The binder covers a patch on a Campylobacterales YbgC/FadM family acyl-CoA thioesterase where a loop lies beside two helical stretches, offering exposed backbone, hydrophobic side chains and several charges. It is a nanobody and makes most of its contacts through CDR3.

Target sequence: MQIRVYYEDTDTGGIVYHSNYLNFCERARSQAFFDKGLMPYLEDGHFVARKIIADYFKSAKLGDVLEVKTELTQMKAASFTLKQTVYKEDEKLFELEILLAHISFEGAPKKIDKETKELILSLF

Starting nanobody: QLQLVESGGGLVQAGGSMRLSCAASGTGSIYLMGWHRQAPGKQRELVAKIHLDDTTYDDSVKGRFTISRDNTKNTVYLQMNSLKVEDTAVYYCAAVTRRGPIKWYWGQGTQVTVSS

Folding the sequences together gives this model.
Amino acid sequence: MQIRVYYEDTDTGGIVYHSNYLNFCERARSQAFFDKGLMPYLEDGHFVARKIIADYFKSAKLGDVLEVKTELTQMKAASFTLKQTVYKEDEKLFELEILLAHISFEGAPKKIDKETKELILSLF
Amino acid sequence: QLQLVESGGGLVQAGGSMRLSCAASGTGSIYLMGWHRQAPGKQRELVAKIHLDDTTYDDSVKGRFTISRDNTKNTVYLQMNSLKVEDTAVYYCAAVTRRGPIKWYWGQGTQVTVSS
């Protein structure tokens, strides 16, 4: 997924503020659902970030065009893990490992049924 | 919201053919439709699915089964050829709708029995 850096993504120095890389990654993983005409949540709950590991290598700046690549690295009974990497012209800028847990709308952990796990696997 | 009605099951001799149909009615645009089956004492497994023109088959049915759809009737078909005793199961139609939370809709199932 390609993302252009706009003023809203930068700090006073015209450099992408570190938290906005997480937003770019969220757009990319949600876009995998949208490209199929799906929403990124289930009838009985949604996915919540339970663990995030972020590595920052180099900065992006105003006007840059970034590429976000998403890979599913693990599928569990109630969660899945993505590796998401942000590039500028093949140069790695940022890497995210994120564990997304299935949580009911009432806030309790909930298993992902087999067919839904297979659907999610097919998106990444 | 979405209701799925299967038809076309029954008894067939090994080597024979059978065509299953599933008509979808109700509200919502369909993302995918497919067939799953459950043999006695086994877990339900995917047989075939169709999303737009993209089809997927379980390895055990490739070359023998064909999934197709009729968008004018919101209907999916499973043409089953060269049937084996191992194909004996309850066959379920399944669907996922677009533009809403991901939700699986299931038919009531139709029995397919392949006799030797």

Nothing here is measured in a lab: the structures are predicted, and each effect is judged by how a model scores the interface. Numbering runs sequentially along each chain, not by an antibody scheme, and residues are the binder's unless marked as the target's. Each mutant is built on and compared with the current lead, initially the starting nanobody.

## Mutant 1

Problem: What does Y to H at position 31, in CDR1, do?

Solution: Predicted binding is essentially unchanged, so the current lead stays. Y31 rests against target K36, L38 and L119. Histidine trades target L119 for G37 and hydrogen-bonds to the target K36 backbone. H51 and L52 also engage that lysine, while R99 loses its backbone bond to target G37. These shifts may cancel.

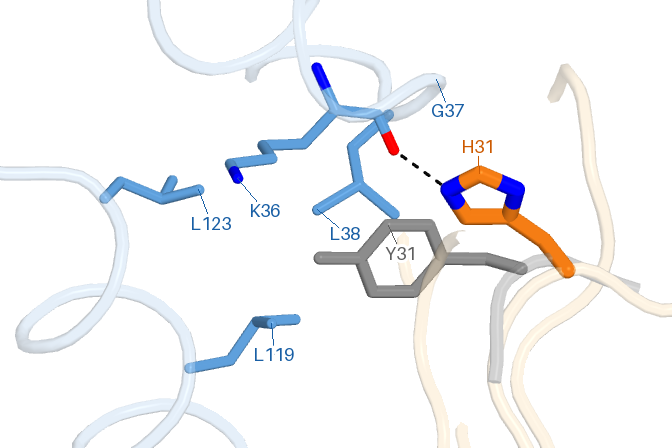
Y to H at position 31, old side chain gray and new orange, with target K36, L38 and L119 in blue. Here and below, any dashes link polar atoms that lie close in one sampled model; the description keeps to bonds found in a majority of the models.

## Mutant 2

Problem: How does CDR3 respond to I to V at position 102 with K to R at position 103?

Solution: Predicted affinity falls. Valine retains the hydrophobic contacts with target F33, L38, L42 and L119, and arginine retains the salt bridge to target E43. The contacts do not explain the drop.

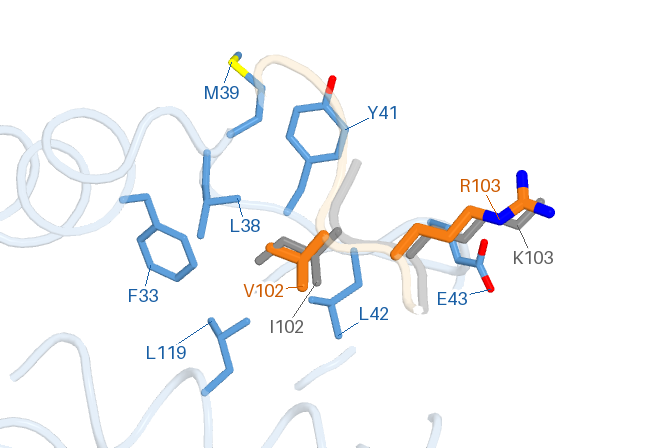
I to V at position 102 and K to R at position 103, with target F33, L42 and E43.

## Mutant 3

Problem: What follows from P to I at position 101, in CDR3?

Solution: This is a far poorer predicted binder. Proline lies against target Y41, L42 and E43, and its ring may hold CDR3 in shape. The mutant cannot be placed reliably.

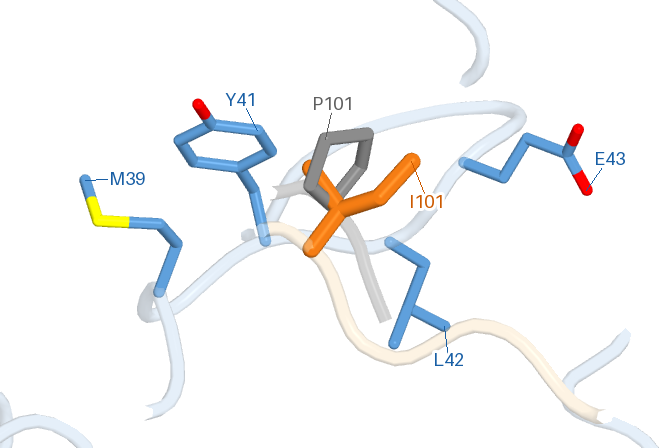
P to I at position 101, with target Y41, L42 and E43.

## Mutant 4

Problem: How does W to R at position 104, in CDR3, fare?

Solution: It scores far below the current lead. Tryptophan contacts target E115 and hydrogen-bonds to target T116. Flexible, charged arginine probably cannot replace that broad ring, though its own contacts are uncertain.

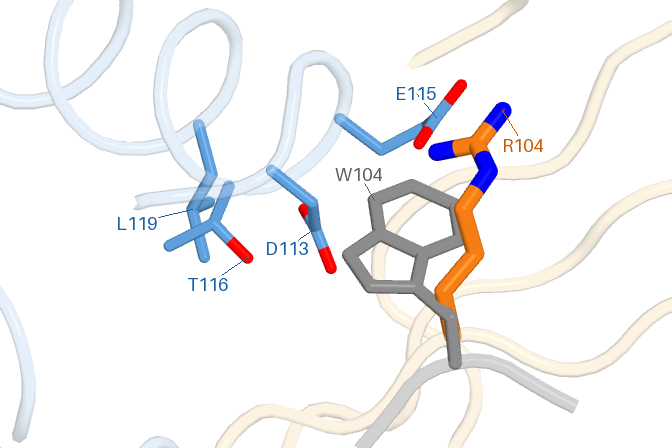
W to R at position 104, with target E115 and T116.

## Mutant 5

Problem: What comes of H to Q at position 51, in CDR2, with I to V at position 102?

Solution: Predicted affinity holds about level, and neither substitution is kept. H51 grazes target K36, whereas glutamine hydrogen-bonds to target S122. Valine keeps its backbone bonds but loses target F33, L38 and L119. New contacts, including V96 against target L119, may compensate.

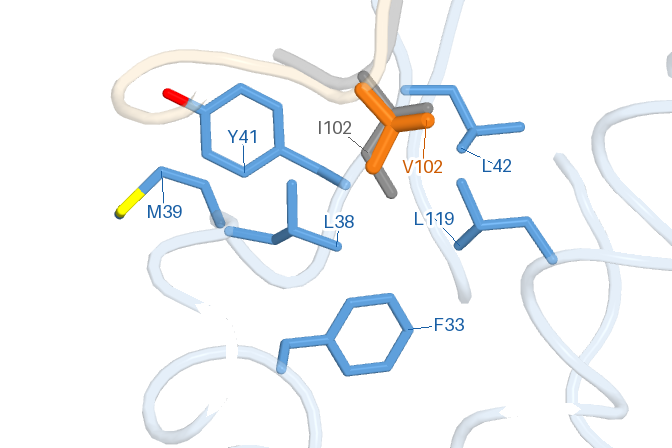
I to V at position 102, with target F33, L38, L42 and L119.

## Mutant 6

Problem: What happens with R to Q at position 98 and I to L at position 102, both in CDR3?

Solution: Predicted binding is reduced, with no dependable structure. R98 only brushes target K36 and G37, while I102 sits among hydrophobic side chains. Leucine's different branching may fit less well, but neither substitution is tested alone.

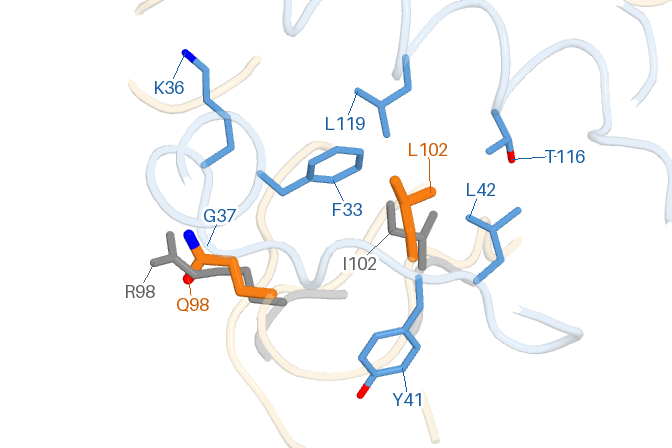
R to Q at position 98 and I to L at position 102, with target K36, L42 and L119.

## Mutant 7

Problem: How does R to T at position 99, in CDR3, combine with W to R at position 104?

Solution: The pair is far inferior by the score, and its placement is unresolved. In the current lead, R99 bonds backbone to backbone with target G37. Losing tryptophan could suffice to explain the result, given mutant 4.

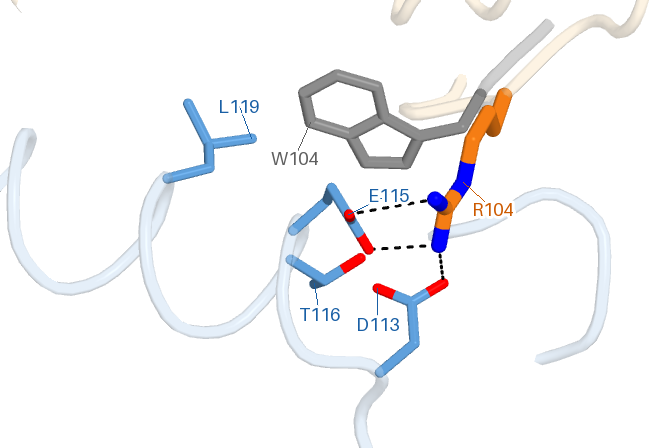
W to R at position 104, with target E115, T116 and L119.

## Mutant 8

Problem: What is the effect of L to D at position 52, in CDR2?

Solution: Predicted affinity rises, and this becomes the current lead. Neither residue touches the target consistently. V96 gains contact with target L119, but it also does so in mutants 2 and 5 without a net benefit, so the cause is unclear.

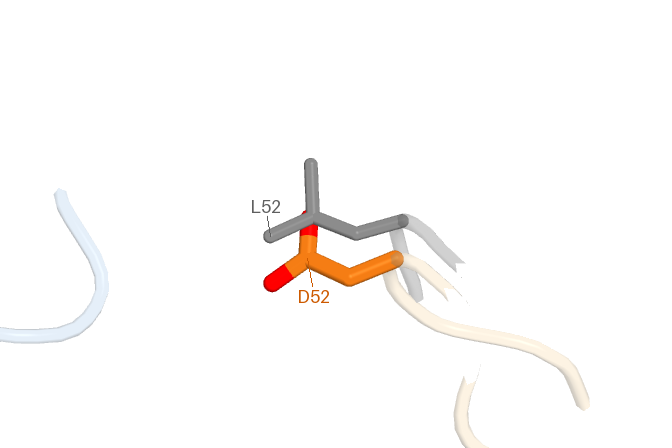
L to D at position 52, with no target residue near enough to draw.

## Mutant 9

Problem: What do R to P at position 98 and R to K at position 99 do?

Solution: The mutant is a poorer predicted binder. In the current lead, R98 hydrogen-bonds to the target K36 backbone. Proline cannot donate that bond, which may matter, and V96 also leaves target L119. Lysine preserves the backbone bond to target G37.

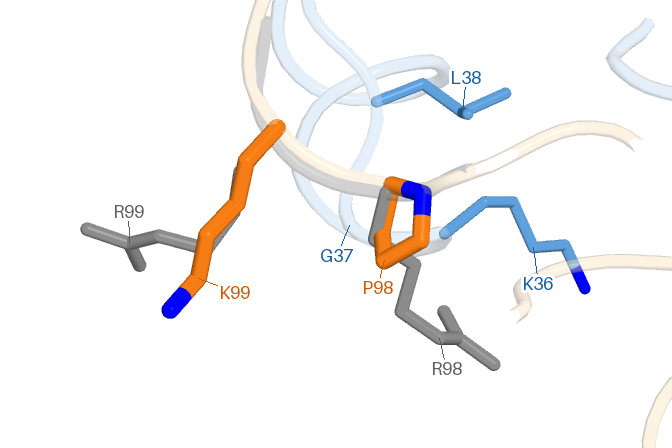
R to P at position 98 and R to K at position 99, with target K36, G37 and L38.

## Mutant 10

Problem: How do S to D at position 29, in CDR1, and H to N at position 51 fare?

Solution: Predicted binding is greatly improved, and both join the current lead. Position 29 makes no lasting contact before or after, and position 51 gives up its faint touch on target K36. D53 now forms a salt bridge with that lysine, and framework H36 meets target E115. The benefit may be indirect and cannot be assigned to either substitution.

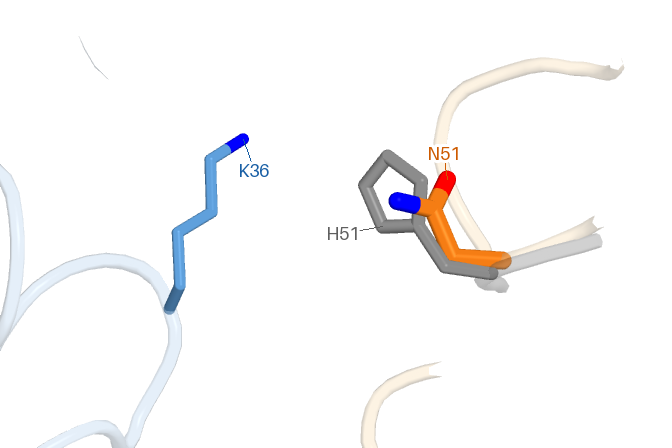
H to N at position 51, with target K36.

## Mutant 11

Problem: What follows from I to Y at position 102 with K to N at position 103?

Solution: Predicted affinity falls sharply, leaving no trustworthy arrangement. Tyrosine may crowd the space isoleucine fills between target F33, L42 and L119, and neutral asparagine cannot reproduce lysine's salt bridge to target E43.

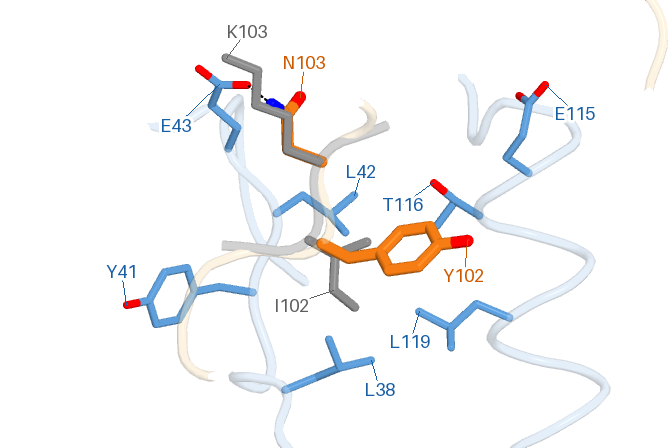
I to Y at position 102 and K to N at position 103, with target L42, E43 and L119.

## Mutant 12

Problem: What happens with Y to W at position 31 and R to S at position 98?

Solution: The mutant scores far below the current lead. Tryptophan keeps tyrosine's partners and adds a hydrogen bond to the target K36 backbone. Short serine loses arginine's bond to that backbone, and the D53 salt bridge disappears. Either substitution could be responsible.

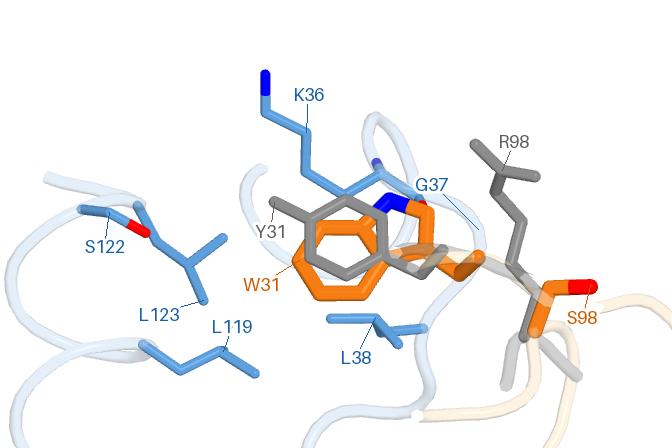
Y to W at position 31 and R to S at position 98, with target K36, G37 and L38.

## Mutant 13

Problem: What does Y to S at position 31 do?

Solution: Predicted binding is reduced. Serine touches target G37 in place of target K36, L38 and L119. Meanwhile D53 and R98 lose their bonds to target K36. New hydrogen bonds from K49 and N51 apparently do not make up the difference.

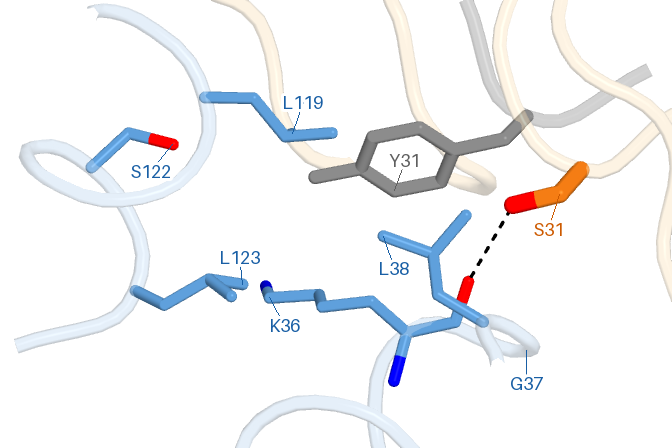
Y to S at position 31, with target K36, G37, L38 and L119.

## Mutant 14

Problem: How does L to N at position 32, in CDR1, compare?

Solution: It is far inferior by the score. Leucine only skims target L119, asparagine has no stable contact, and the D53 salt bridge is lost. These changes hardly explain so large a fall; leucine may support the binder's own loops.

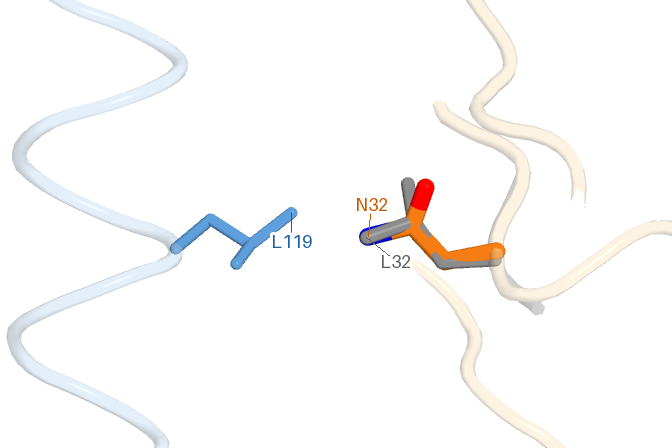
L to N at position 32, with target L119.

## Mutant 15

Problem: What does P to I at position 101 do in the current lead?

Solution: Predicted affinity again falls steeply. Isoleucine keeps target Y41 and E43 but loses target L42. Neighbouring I102 loses its backbone bonds to target Y41 and E43, suggesting that proline aligns this stretch with the target loop.

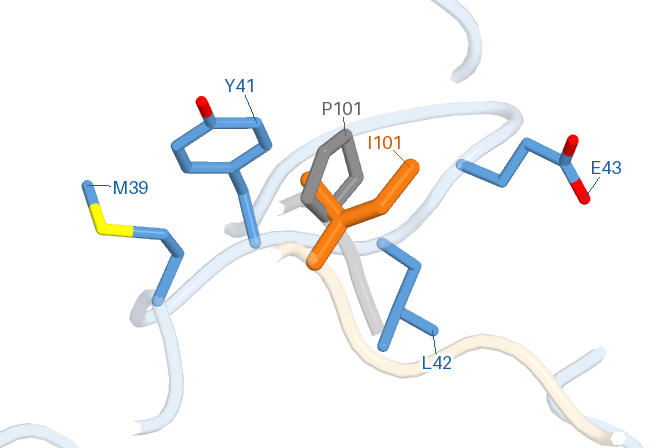
P to I at position 101, with target M39, Y41, L42 and E43.

## Mutant 16

Problem: What comes of Y to L at position 31 with I to P at position 102?

Solution: This is a much poorer predicted binder. Of tyrosine's partners, leucine retains only target L38. Proline still meets hydrophobic residues but lacks a backbone NH, and the bonds to target Y41 and E43 vanish. Both losses may contribute.

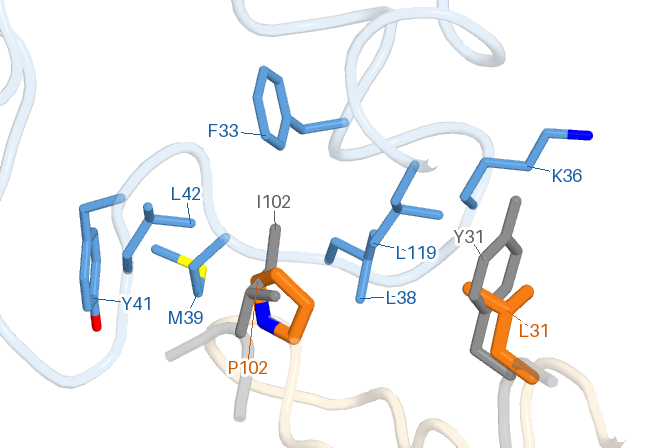
Y to L at position 31 and I to P at position 102, with target L38, Y41 and L42.

## Mutant 17

Problem: How do D to E at position 53, in CDR2, and G to D at position 100, in CDR3, fare?

Solution: Predicted binding is greatly reduced, and the new contacts are unknown. A longer acid might disturb the salt bridge to target K36, or glycine, lightly touching target M39, might permit a turn that aspartate resists.

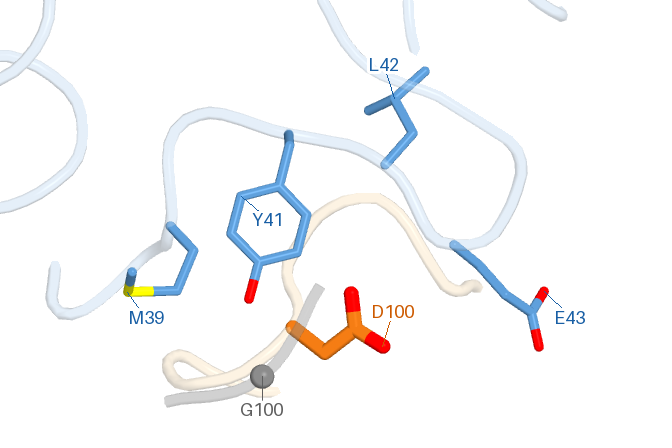
G to D at position 100, overlaid on the earlier design's pose, with target M39 and Y41.

## Mutant 18

Problem: What is the effect of Y to A at position 31 with R to Y at position 99?

Solution: Predicted binding is about unchanged, and the current lead stays. Alanine gives up most of tyrosine's packing, while Y99 keeps the backbone bond to target G37. The D53 salt bridge goes, but K49 bonds to target S122 and N51 to the target K36 backbone. Mutant 13 shifts similarly yet scores lower, a difference the contacts leave unexplained.

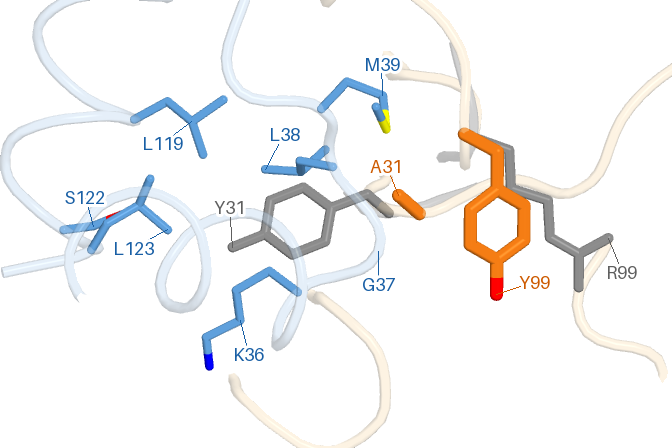
Y to A at position 31 and R to Y at position 99, with target K36, G37 and L38.

## Mutant 19

Problem: What happens with P to H at position 101?

Solution: The mutant scores far below the current lead. Histidine meets target Y41, L42 and E43 just as proline does, so contacts give no explanation. Proline's backbone constraint may be what matters.

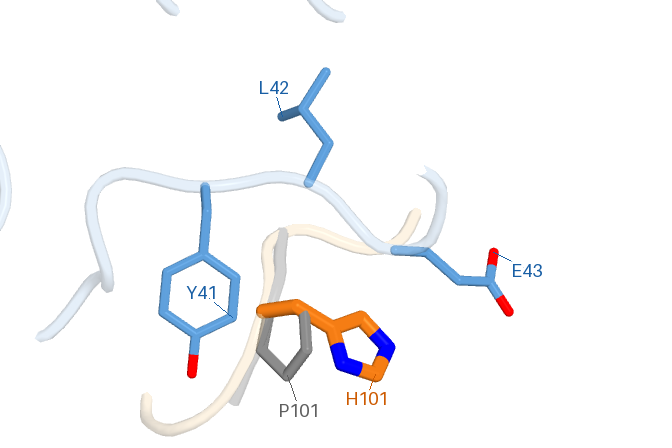
P to H at position 101, with target Y41, L42 and E43.

## What the predictions favor

The best design is mutant 10, carrying S to D at position 29, H to N at position 51 and L to D at position 52. It scores far above the start, with a confidently predicted interface.

Final sequence: QLQLVESGGGLVQAGGSMRLSCAASGTGDIYLMGWHRQAPGKQRELVAKINDDDTTYDDSVKGRFTISRDNTKNTVYLQMNSLKVEDTAVYYCAAVTRRGPIKWYWGQGTQVTVSS

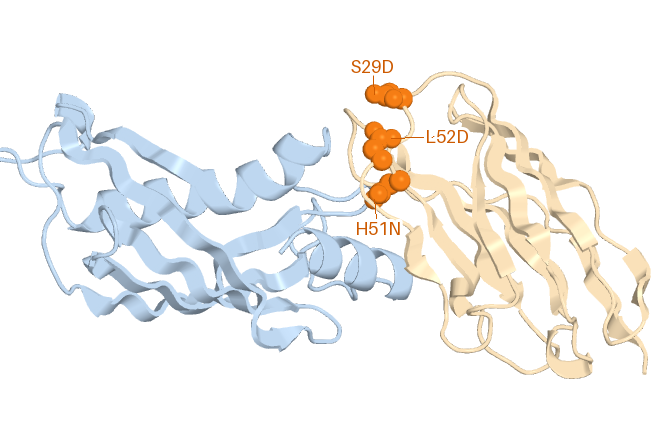
The final complex, target pale blue and binder pale orange, with side chains that differ from the start as orange spheres.

The predictions favor an interface carried by CDR3. Position 101 prefers rigid proline. Position 102 suits isoleucine, which meets target F33, L42 and L119 while its backbone pairs with target Y41 and E43. K103 supplies a positive charge for target E43, and W104 lays a large ring against target E115 and L119 while bonding to target T116.

Around this core, R98 and R99 bond to the target backbone, D53 pairs with target K36, and framework R44 pairs with target E115. Leucine is favored at 32, as are aspartate at 52 and the D29 and N51 pair, despite little direct contact. Position 31 tolerates some replacements, depending on context.

The models argue against replacing P101, putting arginine at 104 or making position 32 asparagine. Paired substitutions also suggest avoiding tyrosine or proline at 102 and removing arginine from 98.